Researcher: The target is a bacterial Hpt domain-containing protein. Its site is mostly helical, a hydrophobic patch bordered by charged side chains and a short loop.

Target sequence: MSLESCYAAMGGDLEGVRGRLLTDERIRKFAAIFLEDKSFENLGASLEEGNLAEAFRAAHTMKGISRDLGFTPLFEASSALSDALRLDDAGVPADMSAVPELLRVTEEAYQRTVAAVSAL

Starting minibinder, 84 residues: MNEKNIKEADEMIDEIDRLIKKYIKEETPEERRIKSLFKELKRLGRRLREAAKTDPAAFFSLLLELQVLYSKILREIKEFVESQ

Modelled complex:
Amino acid sequence: MSLESCYAAMGGDLEGVRGRLLTDERIRKFAAIFLEDKSFENLGASLEEGNLAEAFRAAHTMKGISRDLGFTPLFEASSALSDALRLDDAGVPADMSAVPELLRVTEEAYQRTVAAVSAL
Amino acid sequence: MNEKNIKEADEMIDEIDRLIKKYIKEETPEERRIKSLFKELKRLGRRLREAAKTDPAAFFSLLLELQVLYSKILREIKEFVESQ
């Protein structure tokens, strides 16, 4: 599958990632490495354990990766989730009540992105 | 995977070092900016090596950040050279 079809399927920004990584070969390389990334798995595990600091770190990592690779729906979802999980000085999340829905949206975006990248 | 990617990152850093030594000779604001970005690239390389040992979850994010910065520096050096 072409990069154009892959990015269209996930709703991503191919022009943006071409500007950041310069060549389609690099884009394909890092998209493949993304399939090995554990940030989404770590996010789920951290939330189950109640480890909110690690949950925030996992969401923040997903935000950075998805931004740089042009995975727009995953970037938007993980950004919103990261904001909700951001802890104040007392360790209190900014909006814990929003986390269940934001996690669902993030999982949906993640699965959509993985399906598209896996077809390359 | 980590060792191959670290070797490639080191090669990118070495490439930028050679380009700076060859073309970035003065202290104009643009040249100072390029050197400043290269200092950050080297810092990312050190963080990448540390992450490979102690923080595998951060490794990919750092590798991608390093790649993006490398591409930016390469473009800025090429534009500087073409403007001479």

How do they meet?

Modeller: All structures and binding outcomes here are computed predictions, not measurements. The binder's third helix lays Phe60, Leu63 and Leu64 against the patch around target Phe30, while its first helix passes target Lys29.

Researcher: Each step alters the binder's running best. What about methionine 1 to proline with alanine 57 to arginine?

Modeller: The pair is predicted to be helpful and carries forward. At the binder's tip, Pro1 gives up methionine's contact with target Ile33. On helix 3, where alanine only grazed the target, binder Arg57 forms a salt bridge with target Glu54, despite lying against the target's own Arg57. The bridge plausibly helps, but neither change is isolated.

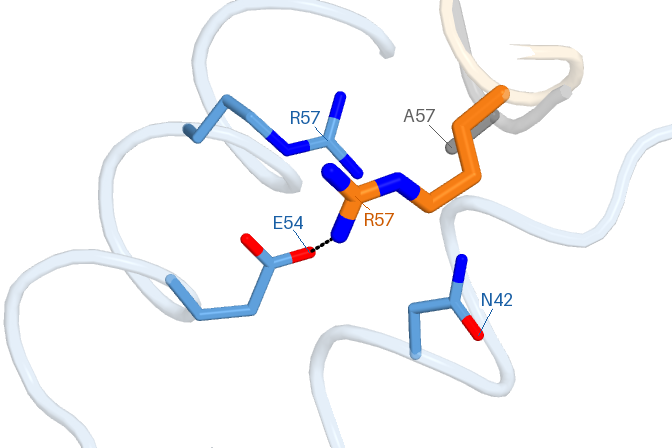
Alanine 57 to arginine, old side chain gray and new orange, with target Asn42, Glu54 and Arg57 in blue. In every panel, a dashed line is a polar contact in that particular model; only those that persist from model to model count as bonds in the text.

Researcher: And asparagine 5 to arginine, on helix 1?

Modeller: Predicted affinity decreases sharply. A hydrogen bond to target Lys29 gives way to contact with target Ile33, and binder Arg57 stops resting against target Arg57. Those losses may matter in this design.

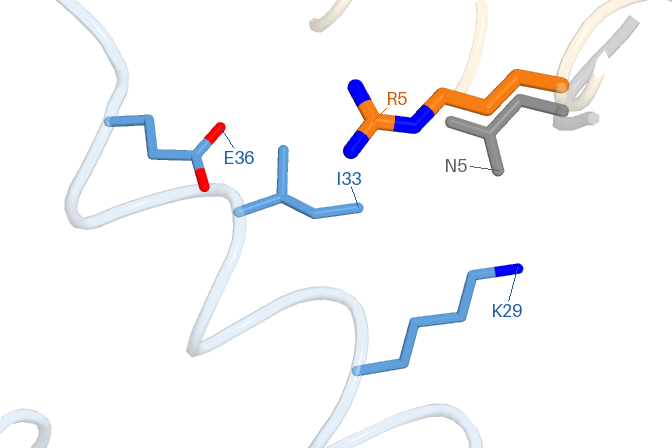
Asparagine 5 to arginine, with target Lys29, Ile33 and Glu36.

Researcher: Methionine 12 to leucine, on the same helix?

Modeller: It is predicted to be harmless, without displacing the running best. Either side chain merely brushes target Arg26.

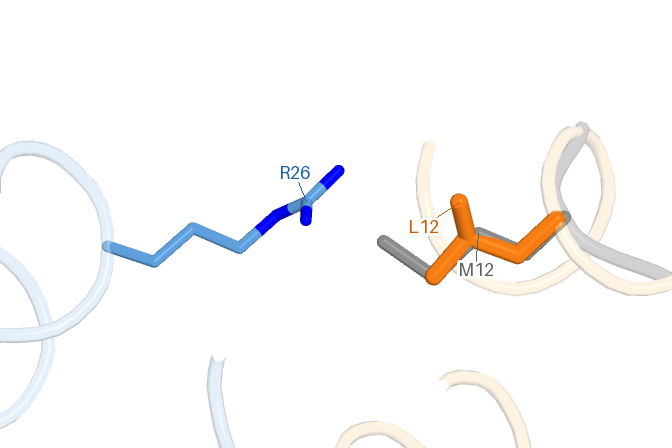
Methionine 12 to leucine, with target Arg26.

Researcher: What about arginine 57 to glutamine with phenylalanine 60 to leucine?

Modeller: That variant is predicted to bind worse. Neutral glutamine loses the bridge to target Glu54. Leucine keeps phenylalanine's partners, including target Phe30 and Phe34, but offers less surface. Either change could be responsible.

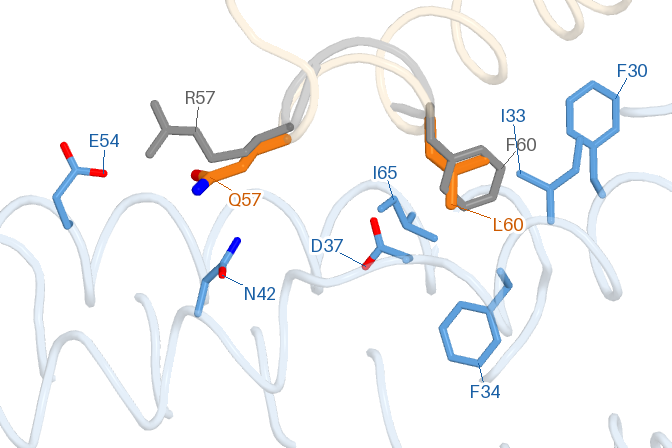
Arginine 57 to glutamine and phenylalanine 60 to leucine, with target Phe30, Phe34 and Glu54 among the neighbours.

Researcher: Further along helix 3, valine 68 to aspartate with serine 71 to leucine?

Modeller: Together they are predicted to be very harmful, leaving no reliable binding arrangement. Valine lay against target Arg20 and Asp68, and serine hydrogen-bonded to that arginine's backbone. Aspartate may repel target Asp68, and leucine has no hydroxyl for the bond.

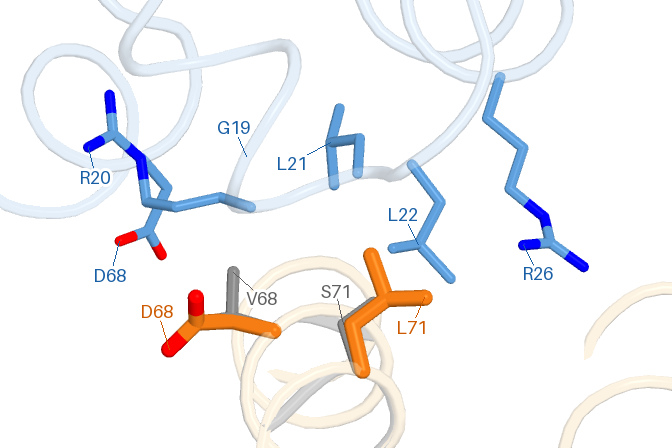
Valine 68 to aspartate and serine 71 to leucine, overlaid on the earlier pose, with target Arg20, Leu22 and Asp68.

Researcher: How does glutamine 67 to glutamate fare?

Modeller: Predicted affinity increases, making this the running best. The helix 3 residue still touches target Leu21 and Phe30, but its contact with target Arg26 becomes a salt bridge. Binder Glu8 also pairs with that arginine, while binder Tyr70 and Ser71 gain contact with target Leu22 and Leu21, respectively. Adding negative charge with little change in shape seems to suit this basic edge.

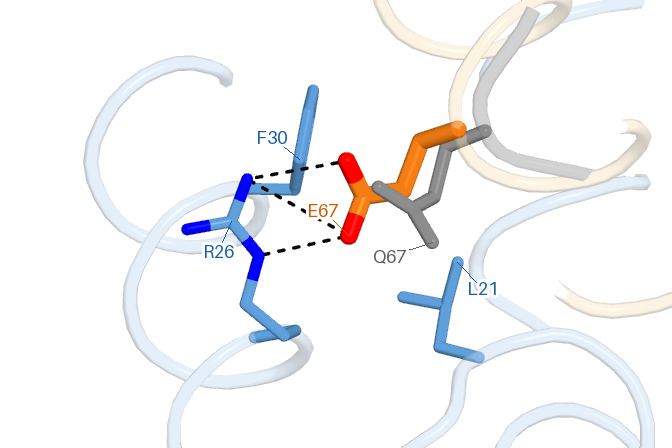
Glutamine 67 to glutamate, with target Leu21, Arg26 and Phe30.

Researcher: Threonine 28 to serine?

Modeller: Predicted affinity is essentially unchanged, so threonine stays. This binder loop position has no lasting target contact either way.

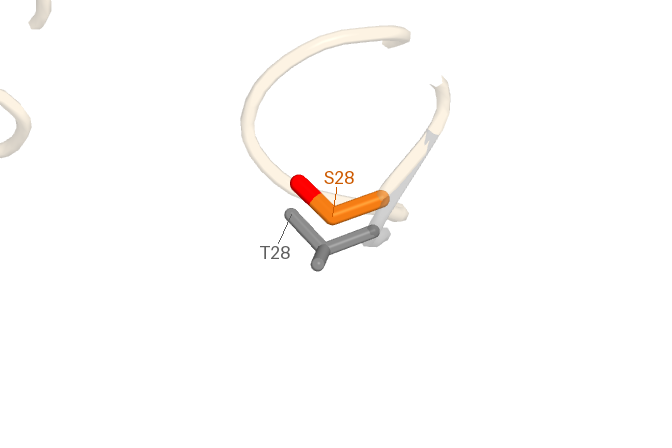
Threonine 28 to serine, with no target residue near enough to draw.

Researcher: What does methionine 12 to leucine do with binder Glu67 in place?

Modeller: Now it is predicted to be harmful. The side chain still only skims target Arg26, but binder Asn5 loses its bond to target Lys29, and binder Glu8 its bridge to target Arg26. The effect may be indirect, through how helix 1 sits.

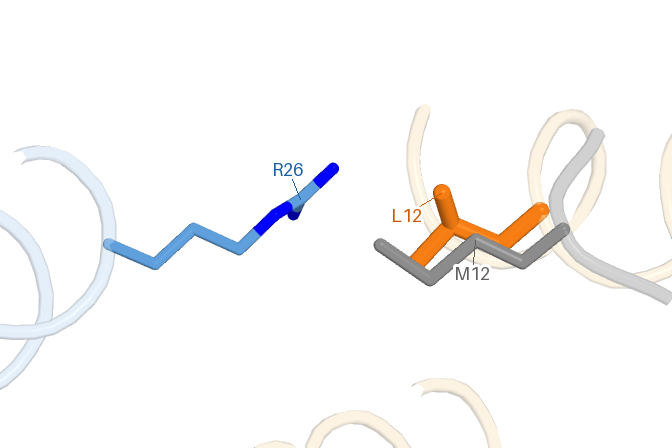
Methionine 12 to leucine, beside target Arg26.

Researcher: Leucine 64 to methionine with glutamate 67 to tyrosine?

Modeller: This is predicted to bind far worse, and no dependable complex emerges. Leucine sat against target Phe30, Ile65 and Leu69, while glutamate paired with target Arg26. Altered packing, lost charge or tyrosine's bulk could each contribute.

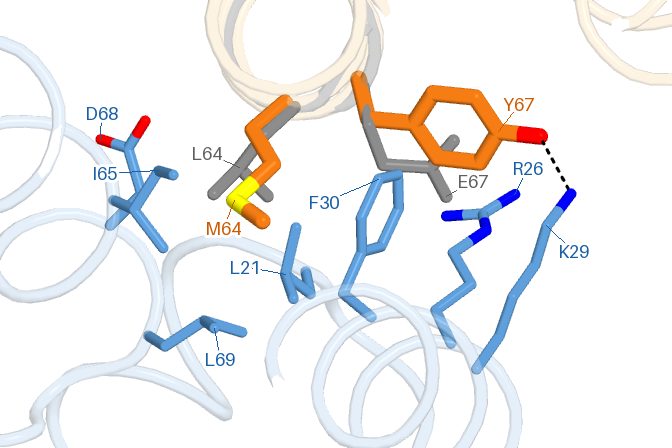
Leucine 64 to methionine and glutamate 67 to tyrosine, with target Arg26, Phe30, Ile65 and Leu69.

Researcher: And valine 68 to glutamate with arginine 75 to methionine?

Modeller: Predicted affinity decreases greatly, and the binder's placement becomes uncertain. Binder Arg75, on helix 3, hydrogen-bonded to the backbone of target Arg18, Gly19 and Leu21, which methionine's side chain cannot do. Glutamate would also put an acid near target Asp68. Their effects cannot be separated.

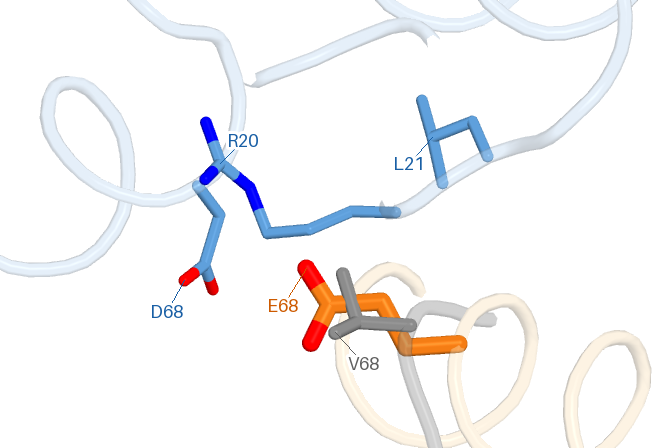
Valine 68 to glutamate, with target Arg20, Leu21 and Asp68.

Researcher: How about asparagine 5 to arginine on the present running best?

Modeller: Here it is predicted to be harmless, though it is not kept. Arginine again trades the bond to target Lys29 for contact with target Ile33, and sits near the lysine's like charge. Binder Glu8 loses its bridge to target Arg26, but binder Arg57 meets target Asn42 and escapes the charge of target Arg57, which perhaps compensates.

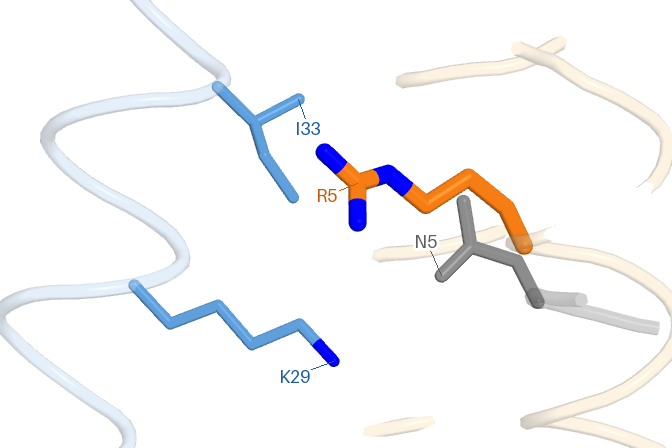
Asparagine 5 to arginine, with target Lys29 and Ile33.

Researcher: Lysine 35 to isoleucine, on helix 2?

Modeller: The design is predicted to bind about as well, and lysine stays. Neither residue steadily engages the target.

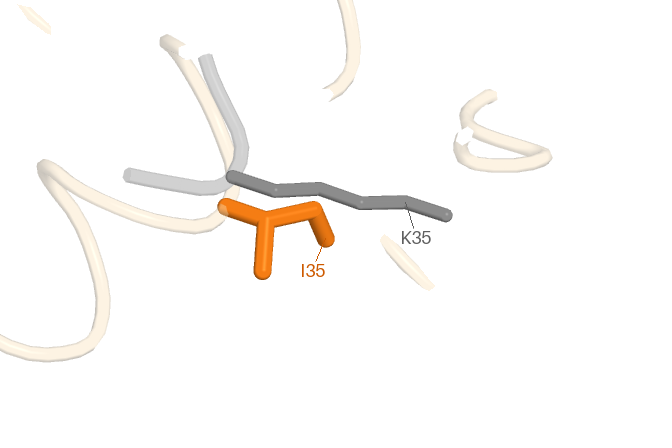
Lysine 35 to isoleucine, with no target residue within drawing range.

Researcher: Leucine 64 to aspartate with glutamate 65 to lysine?

Modeller: They are predicted to be severely harmful, with no trustworthy placement of the binder. Binder Glu65 hardly reached target Asp68, whereas binder Leu64 lay on the hydrophobic patch. Burying an acid there, beside target Asp68, is a likely cost, though lysine may contribute.

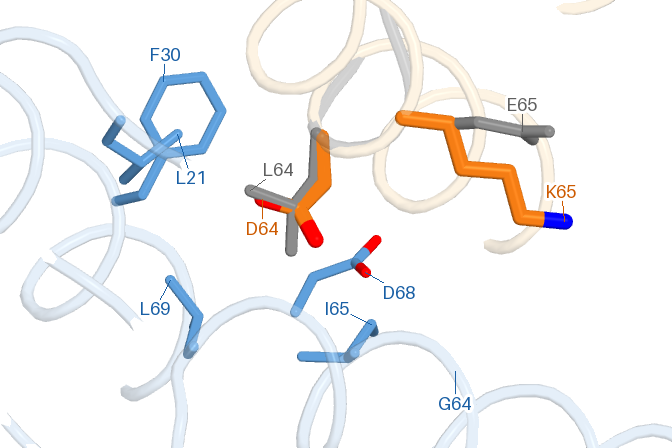
Leucine 64 to aspartate and glutamate 65 to lysine, overlaid on the earlier pose, with target Phe30, Ile65, Asp68 and Leu69.

Researcher: What about serine 71 to phenylalanine with leucine 74 to isoleucine?

Modeller: Predicted affinity decreases. Phenylalanine still touches the target loop's Leu21 and Leu22 but loses serine's bonds to the backbone of target Arg20 and Leu22. Binder residues 70 and 74 both leave target Leu22, and binder Glu67 swaps contact with target Leu21 for a bridge to target Lys29. A looser hold on the loop may outweigh that gain.

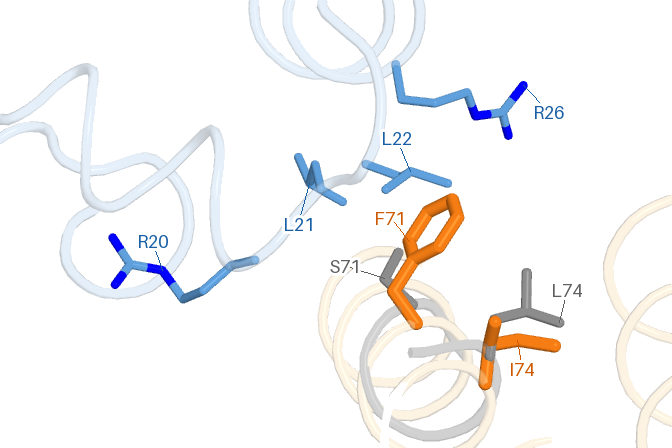
Serine 71 to phenylalanine and leucine 74 to isoleucine, with target Arg20, Leu21, Leu22 and Arg26.

Researcher: Arginine 57 to tyrosine?

Modeller: It is predicted to bind much worse. Tyrosine contacts target Ser39, Asn42, Ala58 and Thr61 and hydrogen-bonds to the alanine's backbone. Yet the bridge to target Glu54 disappears, as does binder Ser71's contact with target Leu21. Charge pairing appears to matter more here than added packing.

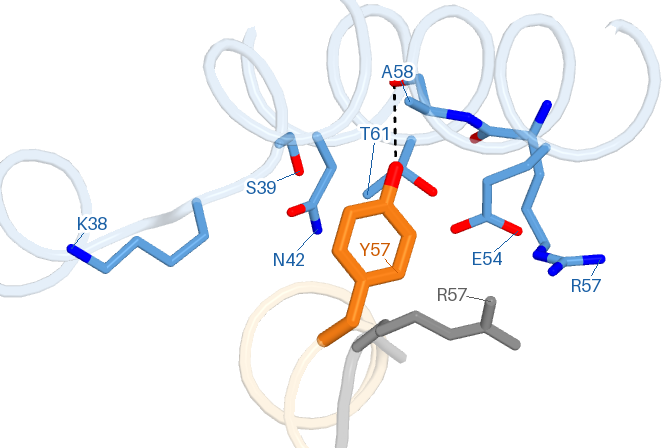
Arginine 57 to tyrosine, with target Ser39, Asn42, Glu54, Ala58 and Thr61.

Researcher: Glutamate 65 to methionine with tyrosine 70 to asparagine?

Modeller: Predicted affinity decreases steeply. Neither new residue holds onto the target, so tyrosine's contact with target Leu22 is gone. The binder shifts, gaining contacts with target Leu21, Thr61 and Leu69, but its Phe60 leaves target Phe34 and helix 1 loses polar links. Losing the ring may prompt the shift, though that change is not isolated.

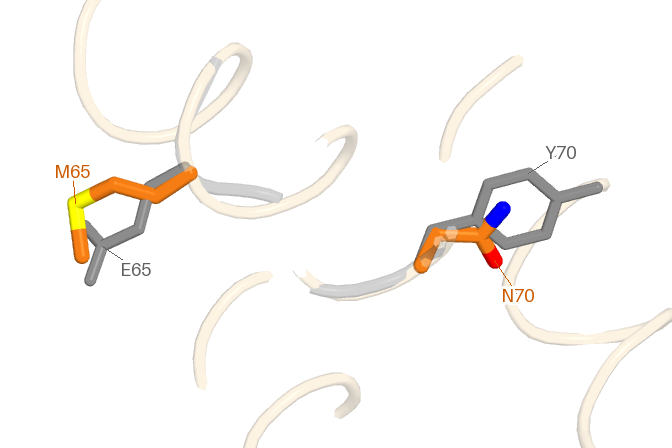
Tyrosine 70 to asparagine and glutamate 65 to methionine, with the old binder overlaid on the new pose and no target residue close enough to draw.

Researcher: And leucine 64 to isoleucine?

Modeller: The change is predicted to be very harmful. Isoleucine meets the same target residues, Phe30, Ile65, Asp68 and Leu69, so its own contacts do not explain this. Elsewhere, binder Ser61, Val68 and Tyr70 lose touch with target Ile65, Asp68 and Leu22, respectively. Branching nearer the backbone may disturb how helix 3 seats.

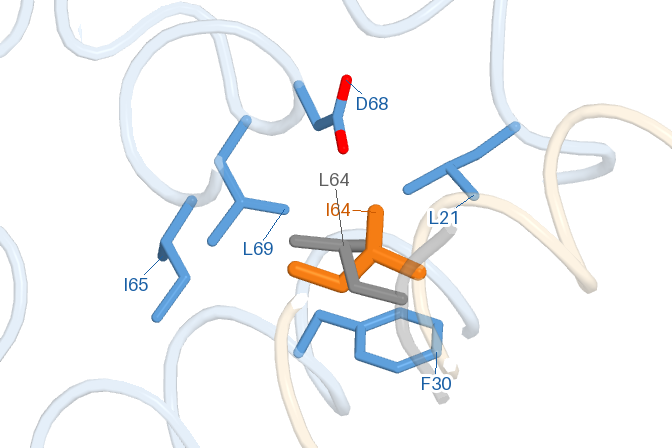
Leucine 64 to isoleucine, with target Leu21, Phe30, Ile65, Asp68 and Leu69.

Researcher: Which design is best overall?

Modeller: The one combining methionine 1 to proline, alanine 57 to arginine and glutamine 67 to glutamate. It is predicted to bind far better than the start, with a confidently modelled interface.

Final sequence: PNEKNIKEADEMIDEIDRLIKKYIKEETPEERRIKSLFKELKRLGRRLREAAKTDPRAFFSLLLELEVLYSKILREIKEFVESQ

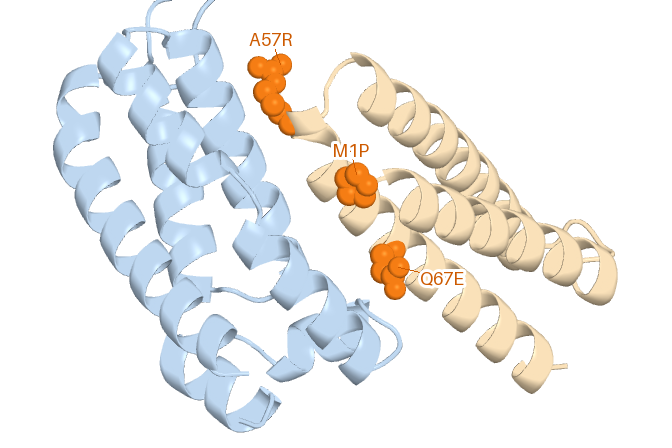
The final complex, target pale blue and binder pale orange, with side chains differing from the start as orange spheres.

Researcher: What does this target want from a binder?

Modeller: The predictions favor a helix with a hydrophobic centre and matched charges at its edges. Binder Phe60, Leu63 and Leu64 cover the patch around target Phe30, with leucine's shape preferred at 64. Binder position 67 suits an acid facing target Arg26, and 57 a long, positive side chain reaching target Glu54. At the target's loop, binder Ser71 and Arg75 hydrogen-bond to the backbone while binder Tyr70 and Leu74 cover target Leu22, though support for these comes from paired changes.

They disfavor isoleucine at binder position 64 and tyrosine at 57 and, less certainly, acids at 64 or 68 and bulky hydrophobic residues at 71. Changes at binder positions 5 and 12 are neutral or harmful depending on the surrounding sequence, and those away from the interface offer no predicted gain.